User: How can a binder cover exposed hydrophobic side chains on a helical surface while also suiting the charges around them? The target is a DUF2383 domain-containing protein from Flavobacteriaceae.

Target: MIHTDETTKETVSTLEGLISILEDGKLGYTNAAEHVENPAIKADFLEYARERALFIVEIQDEINKLGKSTDTSGGGPLGALHRTWIDIKSSFTGGDTEAIINACITGEEAAIEKYKMALEKNELELNQIAVVSKHLNSIENTLAKIKAKKLS

Starting minibinder: NERLLRLLQDALATFRRDLDGASPRDEAAYYRIVANGIRDVRAVHALAQRQRRSGELTAREFADSVNNALRVLIRMTLLAEEFERRMRRAAAQ

Computed backbone of the complex, before any changes:
């Protein structure tokens, strides 16, 4: 377990980073749904938020299997960055549909990048790779759907 | 608008440069660099809010400035996460 404990800490850190970006995505889609008037787009955004909530649970389960608890204290510099992100996002209340869609695209592109980085690291076990790969595929499909809404 | 975006990109460039130059054993420098990055982004956002209230920015221009600030914060977070990995590796020596 000597190197396993250090490897496990890096794996958990990577998975916690995915939870953070998924939480941002869940809140982002919830907020976007509140500000979009088109009922079909609103329904899609609420479904995407629900999907992100499910993804969070799946990642939390993988962390729990490693014998660790999710650290959600939000202390330190990463917590300060996250709180700043939430604060500034909360001022985003009056854009048109295109601006709302652009914000969702931004969030999904960040999530995809973070998921790809997690898969590129030699830190995940097969079960985690399967979960992370499934999430990545779903997020990429959602990005494509959102981009299509912008063009139409 | 373009000035606000330039200020945000400058903040990100400074943040990246400062982290690249910091030792992963210097936790105080790390905390200071992150605090400075947050201060810079908040200052640009506050300027955008004032310009929106004064009518210098349209609602769309303000929304774009918010989105750009959020993009910069995401990039800062990714850089900070990588720096914390370096810190953990350095601490494990």
């Amino acid at each position: 377990m000597i190197h396993t404990d250090e490897t496990t800490k890096e794996t958990v850190s990577t998975l916690e980073g995915l939870i953070s970006i998924l939480e941002d995505g869940k809140l982002g889609y919830t907020n976007a749904a509140e500000h979009v008037e088109n009922p079909a787009i609103k329904a899609d955004f609420l479904e995407y938020a629900r999907e992100r909530a499910l993804f969070i649970v799946e990642i939390q389960d993988e962390i729990n299997k490693l014998g660790k608890s999710t650290d959600t204290s939000g202390g330190g510099p990463l917590g300060a960055l996250h709180r700043t992100w939430i604060d500034i996002k909360s001022s985003f209340t009056g854009g048109d549909t295109e601006a709302i869609i652009n914000a969702c695209i931004t969030g999904e592109e960040a999530a995809i990048e973070k998921y790809k980085m997690a898969l590129e690291k030699n830190e995940l076990e097969l079960n985690q790779i399967a979960v992370v790969s499934k999430h990545l595929n779903s997020i990429e499909n959602t990005l494509a759907k959102i981009k299509a809404k912008k063009l139409s | 608008n373009e000035r606000l975006l330039r200020l945000l990109q400058d903040a990100l460039a400074t943040f990246r440069r400062d982290l690249d130059g910091a030792s992963p054993r210097d936790e105080a420098a790390y905390y200071r660099i992150v605090a400075n990055g947050i201060r810079d982004v908040r200052a640009v956002h506050a300027l955008a809010q004032r310009q929106r209230r004064s009518g210098e920015l349209t609602a769309r221009e303000f929304a774009d400035s918010v989105n750009n600030a959020l993009r910069v914060l995401i990039r800062m977070t990714l850089l900070a996460e990588e720096f914390e990995r370096r810190m953990r590796r350095a601490a494990a020596q």

Expert: This binder lays helices 2 and 3 across target P77, L81, W85, I88 and F92, with salt bridges around the edge. All structures and binding effects here are computed, and none has been tested experimentally.

User: What does V66I/I74H do? In helix 3, V66 touches target I88 and F92, and I74 meets target A110.

Expert: It is expected to help, and becomes the running best. I66 adds target S91, while H74 reaches target K114 and hydrogen-bonds to target E113. Histidine may suit these charged neighbours, though either change could be responsible.

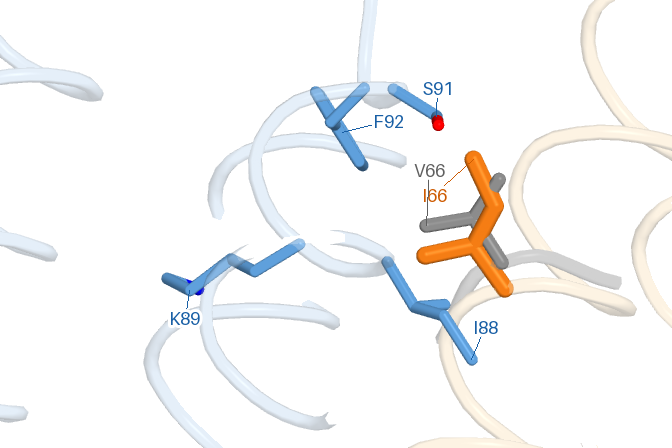
V66I beside target I88, K89, S91 and F92, with the old side chain gray, the new orange and target residues blue. In every panel, a dashed line is a polar contact in that particular model; the text follows the consensus of the predictions, so the two can differ.

User: And Y31R, where the helix 2 tyrosine rests against target P77?

Expert: The predicted gain is large, so R31 joins the running best. Arginine only grazes the proline, and the contacts do not explain the gain. Perhaps positive charge suits this acidic target.

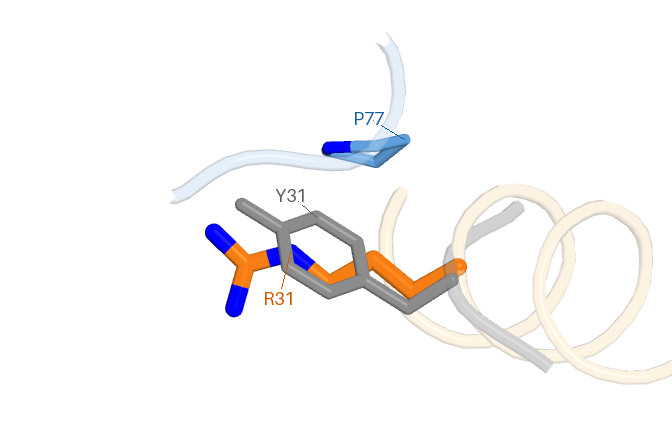
Y31R beside target P77.

User: What about R31F/E84I? R31 grazes target P77, and helix 3's E84 touches target L78.

Expert: The modelled interaction gets much weaker. F31 contacts the proline and I84 the leucine, so the cost may lie in removing either charge.

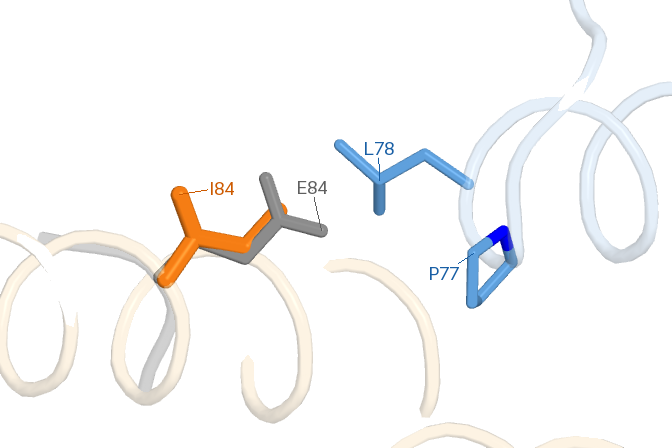
E84I with target P77 and L78.

User: V34, in helix 2, sits against target P77 and L81. How does V34W fare?

Expert: It is expected to hurt badly. Tryptophan keeps target P77 but trades L81 for A80, suggesting it is too bulky to sit where valine does.

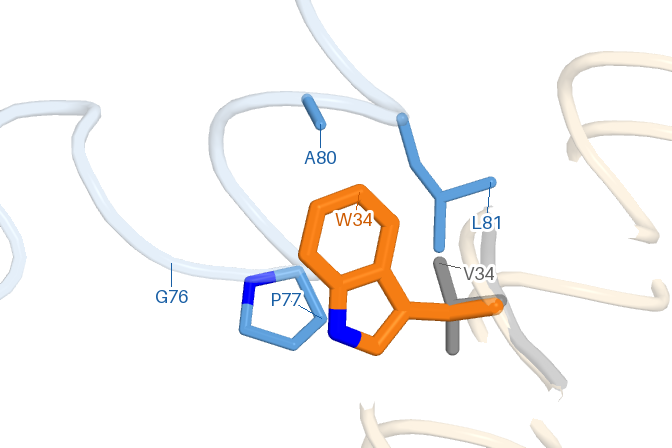
V34W among target G76, P77, A80 and L81.

User: And A69N, where the helix 3 alanine touches target I88?

Expert: This is computed to be strongly unfavorable. Asparagine keeps that contact, probably placing a polar amide against a side chain that cannot hydrogen-bond with it.

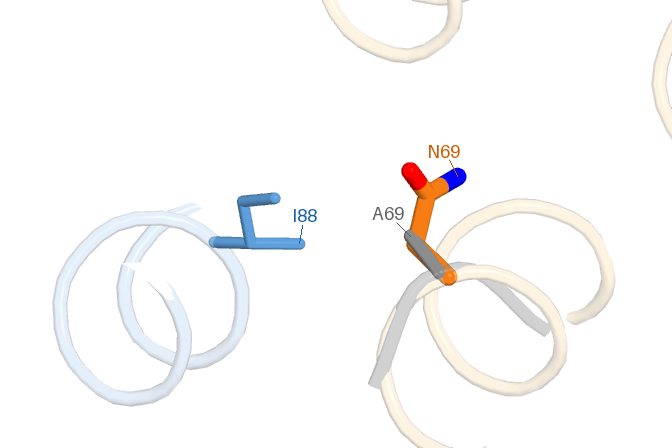
A69N beside target I88.

User: Helix 2's Q49 just brushes target S91. Does Q49N matter?

Expert: Predicted binding is essentially unchanged, and the running best stays. The shorter asparagine has no lasting target contact, so that light touch seems dispensable.

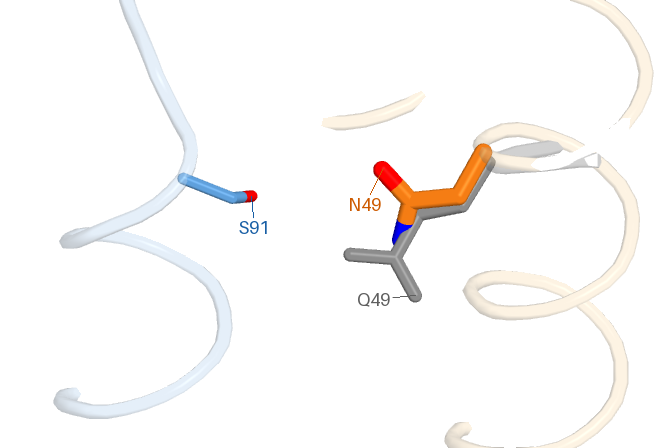
Q49N near target S91.

User: What of F62I/R88Y in helix 3? F62 skims target S91, and R88 forms a salt bridge with target E10.

Expert: It brings a predicted loss. I62 is out of steady contact, and Y88 lies against target E6 instead. The missing salt bridge is a plausible cause, but neither change is isolated.

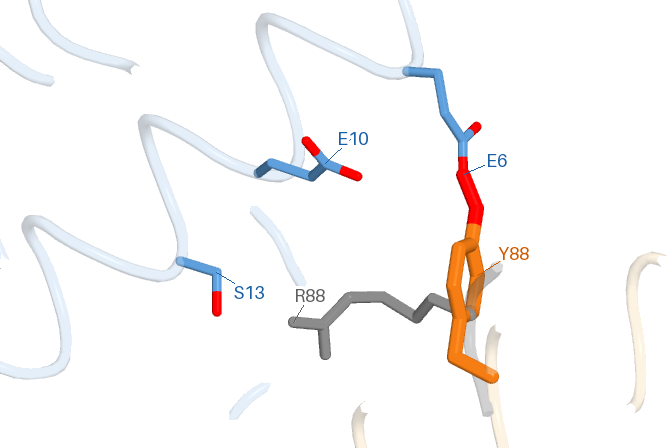
R88Y with target E6, E10 and S13.

User: And R71G/A80E, also in helix 3? R71 hydrogen-bonds to target T106, while A80 lightly touches target L78 and L81.

Expert: This variant is predicted to bind far more weakly. G71 loses the hydrogen bond, and E80 presses against both leucines. Glycine may loosen the helix, and a charge may sit poorly on that hydrophobic patch.

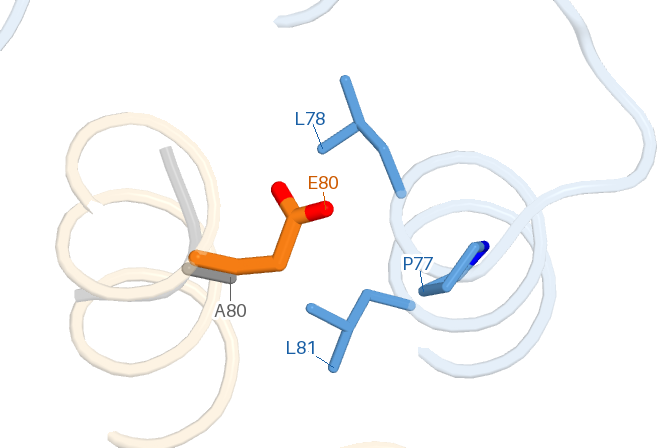
A80E beside target P77, L78 and L81.

User: The binder's own L78, in helix 3, contacts target E113, K114 and M117. What does L78N do?

Expert: The modelled interaction holds about level, so leucine stays. N78 keeps target M117 and hydrogen-bonds to target K114, but binder H74 loses its bond to target E113. These effects may cancel.

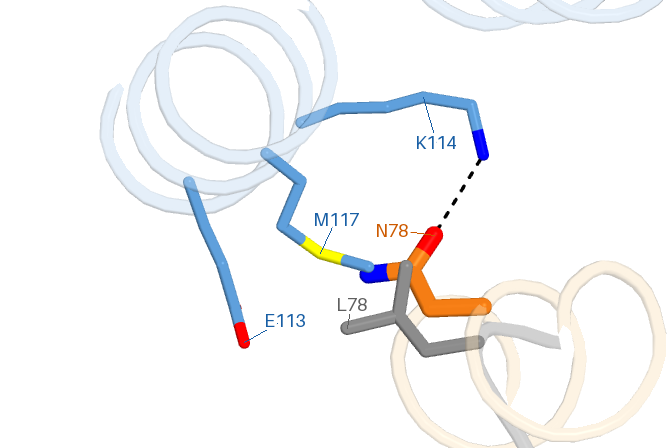
L78N with target E113, K114 and M117.

User: How about Y30Q/E81R? Helix 2's Y30 touches target P77, while helix 3's E81 touches target L78 and pairs with target K114.

Expert: There is a large predicted loss. The proline and leucine contacts persist, but the K114 salt bridge goes, as does binder R71's hydrogen bond. Charge reversal is a likely contributor, though losing the tyrosine could also matter.

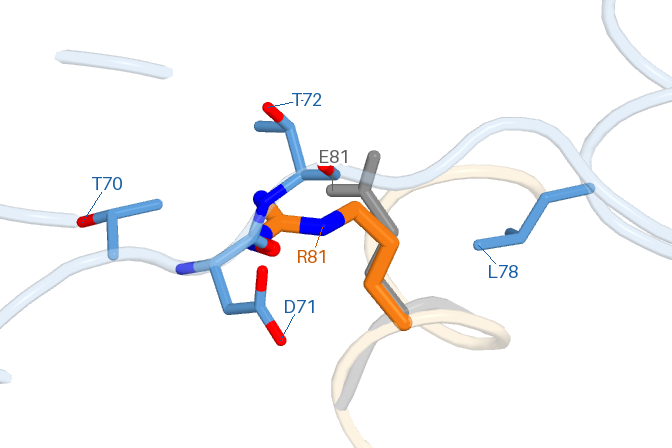
E81R, with the old binder laid onto the new pose, near target T70, D71, T72 and L78.

User: And F15V/T77I? F15, in helix 1, has no regular target contact, and helix 3's T77 hardly reaches target L78 and L81.

Expert: The pair is predicted to bind more tightly and enters the running best. V15 stays off the interface, while I77 settles against target L81 and H82. Binder L70 also gains a backbone hydrogen bond with target W85. Better hydrophobic packing at 77 is plausible, although V15 could contribute indirectly.

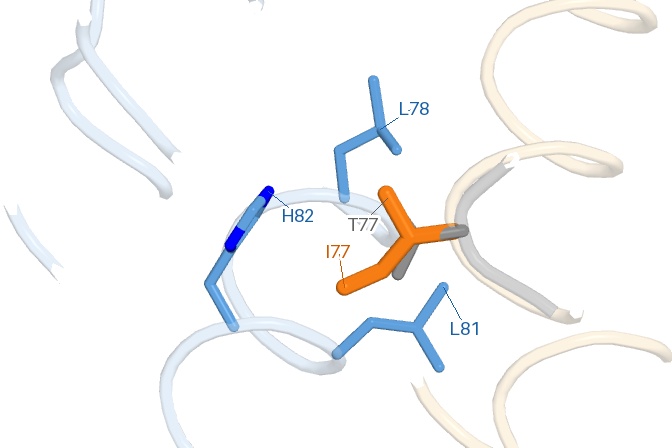
T77I beside target L78, L81 and H82.

User: Binder R71 now only brushes target T106. What happens with R71E?

Expert: It is computed to be highly unfavorable. Glutamate finds no stable partner, but losing so faint a contact explains little. Repulsion from target E109, which pairs with R71 in the starting design, may matter more.

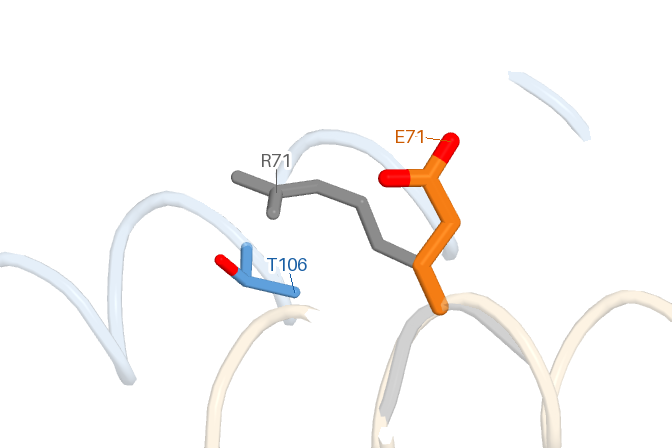
R71E near target T106.

User: And A63F, where the helix 3 alanine meets target F92?

Expert: The modelled interaction gets weaker. Phenylalanine keeps that contact and adds target A99, so the contacts give no clear reason. The ring may crowd the site.

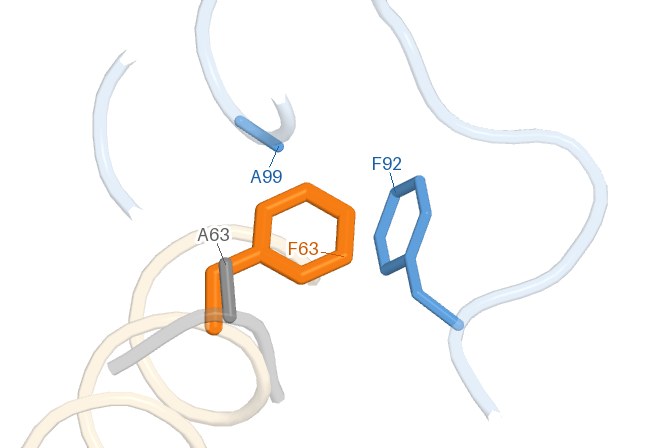
A63F with target F92 and A99.

User: What about Y30K/R88P? Y30 lies against target P77, while R88 pairs with target E10 and hydrogen-bonds to target S13.

Expert: This is expected to hurt. K30 still meets target P77, but P88 disengages, and binder R85 also loses its bridge to target E10. Lost charge pairing, a proline-distorted helix or the missing tyrosine could each contribute.

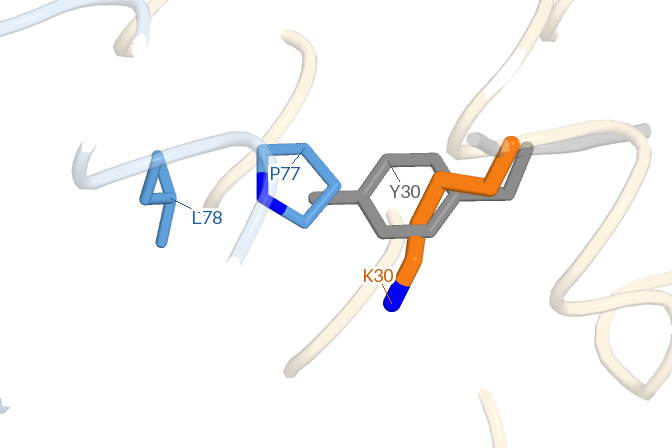
Y30K beside target P77 and L78.

User: How does V34L/A69M fare? V34 touches target P77 and L81, and A69 touches target I88.

Expert: Computed binding is about the same, and neither change is kept. Both new side chains retain those partners. Unless their effects offset, these positions seem to accept flexible hydrophobic groups.

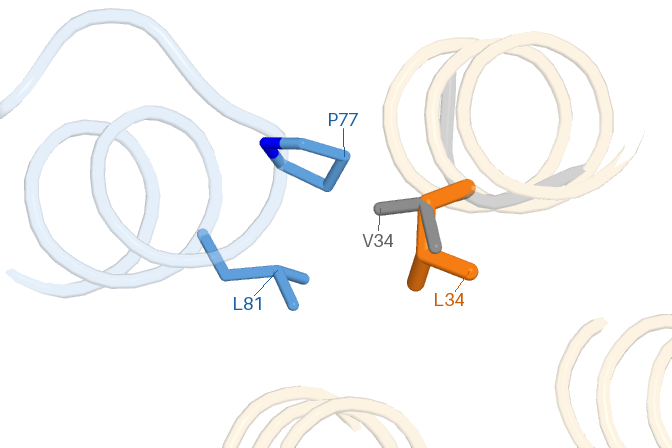
V34L with target P77 and L81.

User: And L70E/E84V? Besides its backbone bond, helix 3's L70 nestles among target W85, I88, K89 and T106. E84 touches target L78.

Expert: The predicted loss is large. E70 forms a salt bridge with target K89 but gives up the backbone bond and target I88 and T106. V84 scarcely reaches the leucine, and binder R85 and R88 lose their bridges to target E10. Burying a charge at 70 is probably costly, though both variants replacing E84 fare poorly, so that change may share the blame.

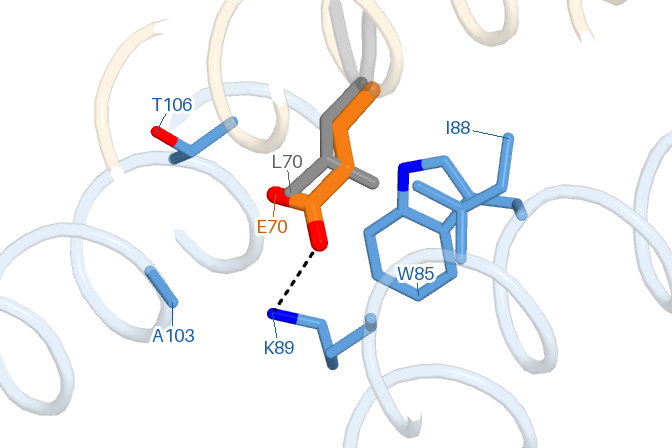
L70E among target W85, I88, K89, A103 and T106.

User: Which design comes out best overall?

Expert: The one carrying F15V/Y31R/V66I/I74H/T77I. It has a confidently modelled interface and is predicted to bind far more tightly than the start.

Final sequence: NERLLRLLQDALATVRRDLDGASPRDEAAYRRIVANGIRDVRAVHALAQRQRRSGELTAREFADSINNALRVLHRMILLAEEFERRMRRAAAQ

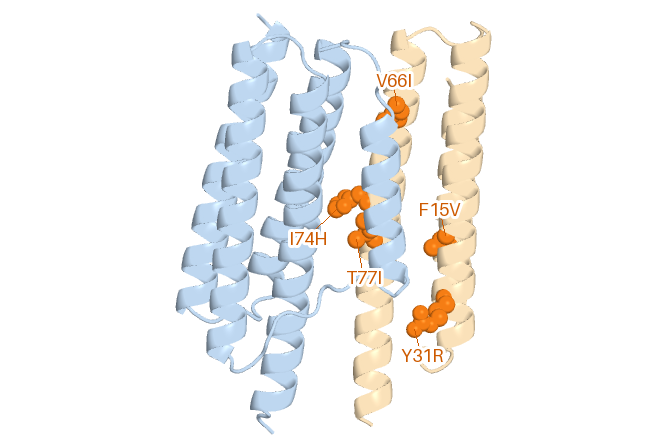
The final complex, with the target pale blue, the binder pale orange and side chains that differ from the start as orange spheres.

User: So what does this target want from a binder?

Expert: The predictions favor a hydrophobic center, with binder V34, I38, I66, A69, L70, L73 and I77 covering the target from P77 to F92. Around it they favor complementary polar groups: R42 for target D87, H74 and R75 for target E113, E81 for target K114, and R85 and R88 for target E10. Arginine is also favored at binder positions 31 and 71, despite modest contacts.

Single changes argue against bulky aromatics at binder positions 34 and 63, asparagine at 69 and glutamate at 71. With less certainty, paired changes argue against acidic side chains at 70 and 80, and against giving up binder Y30, E81, E84 or R88.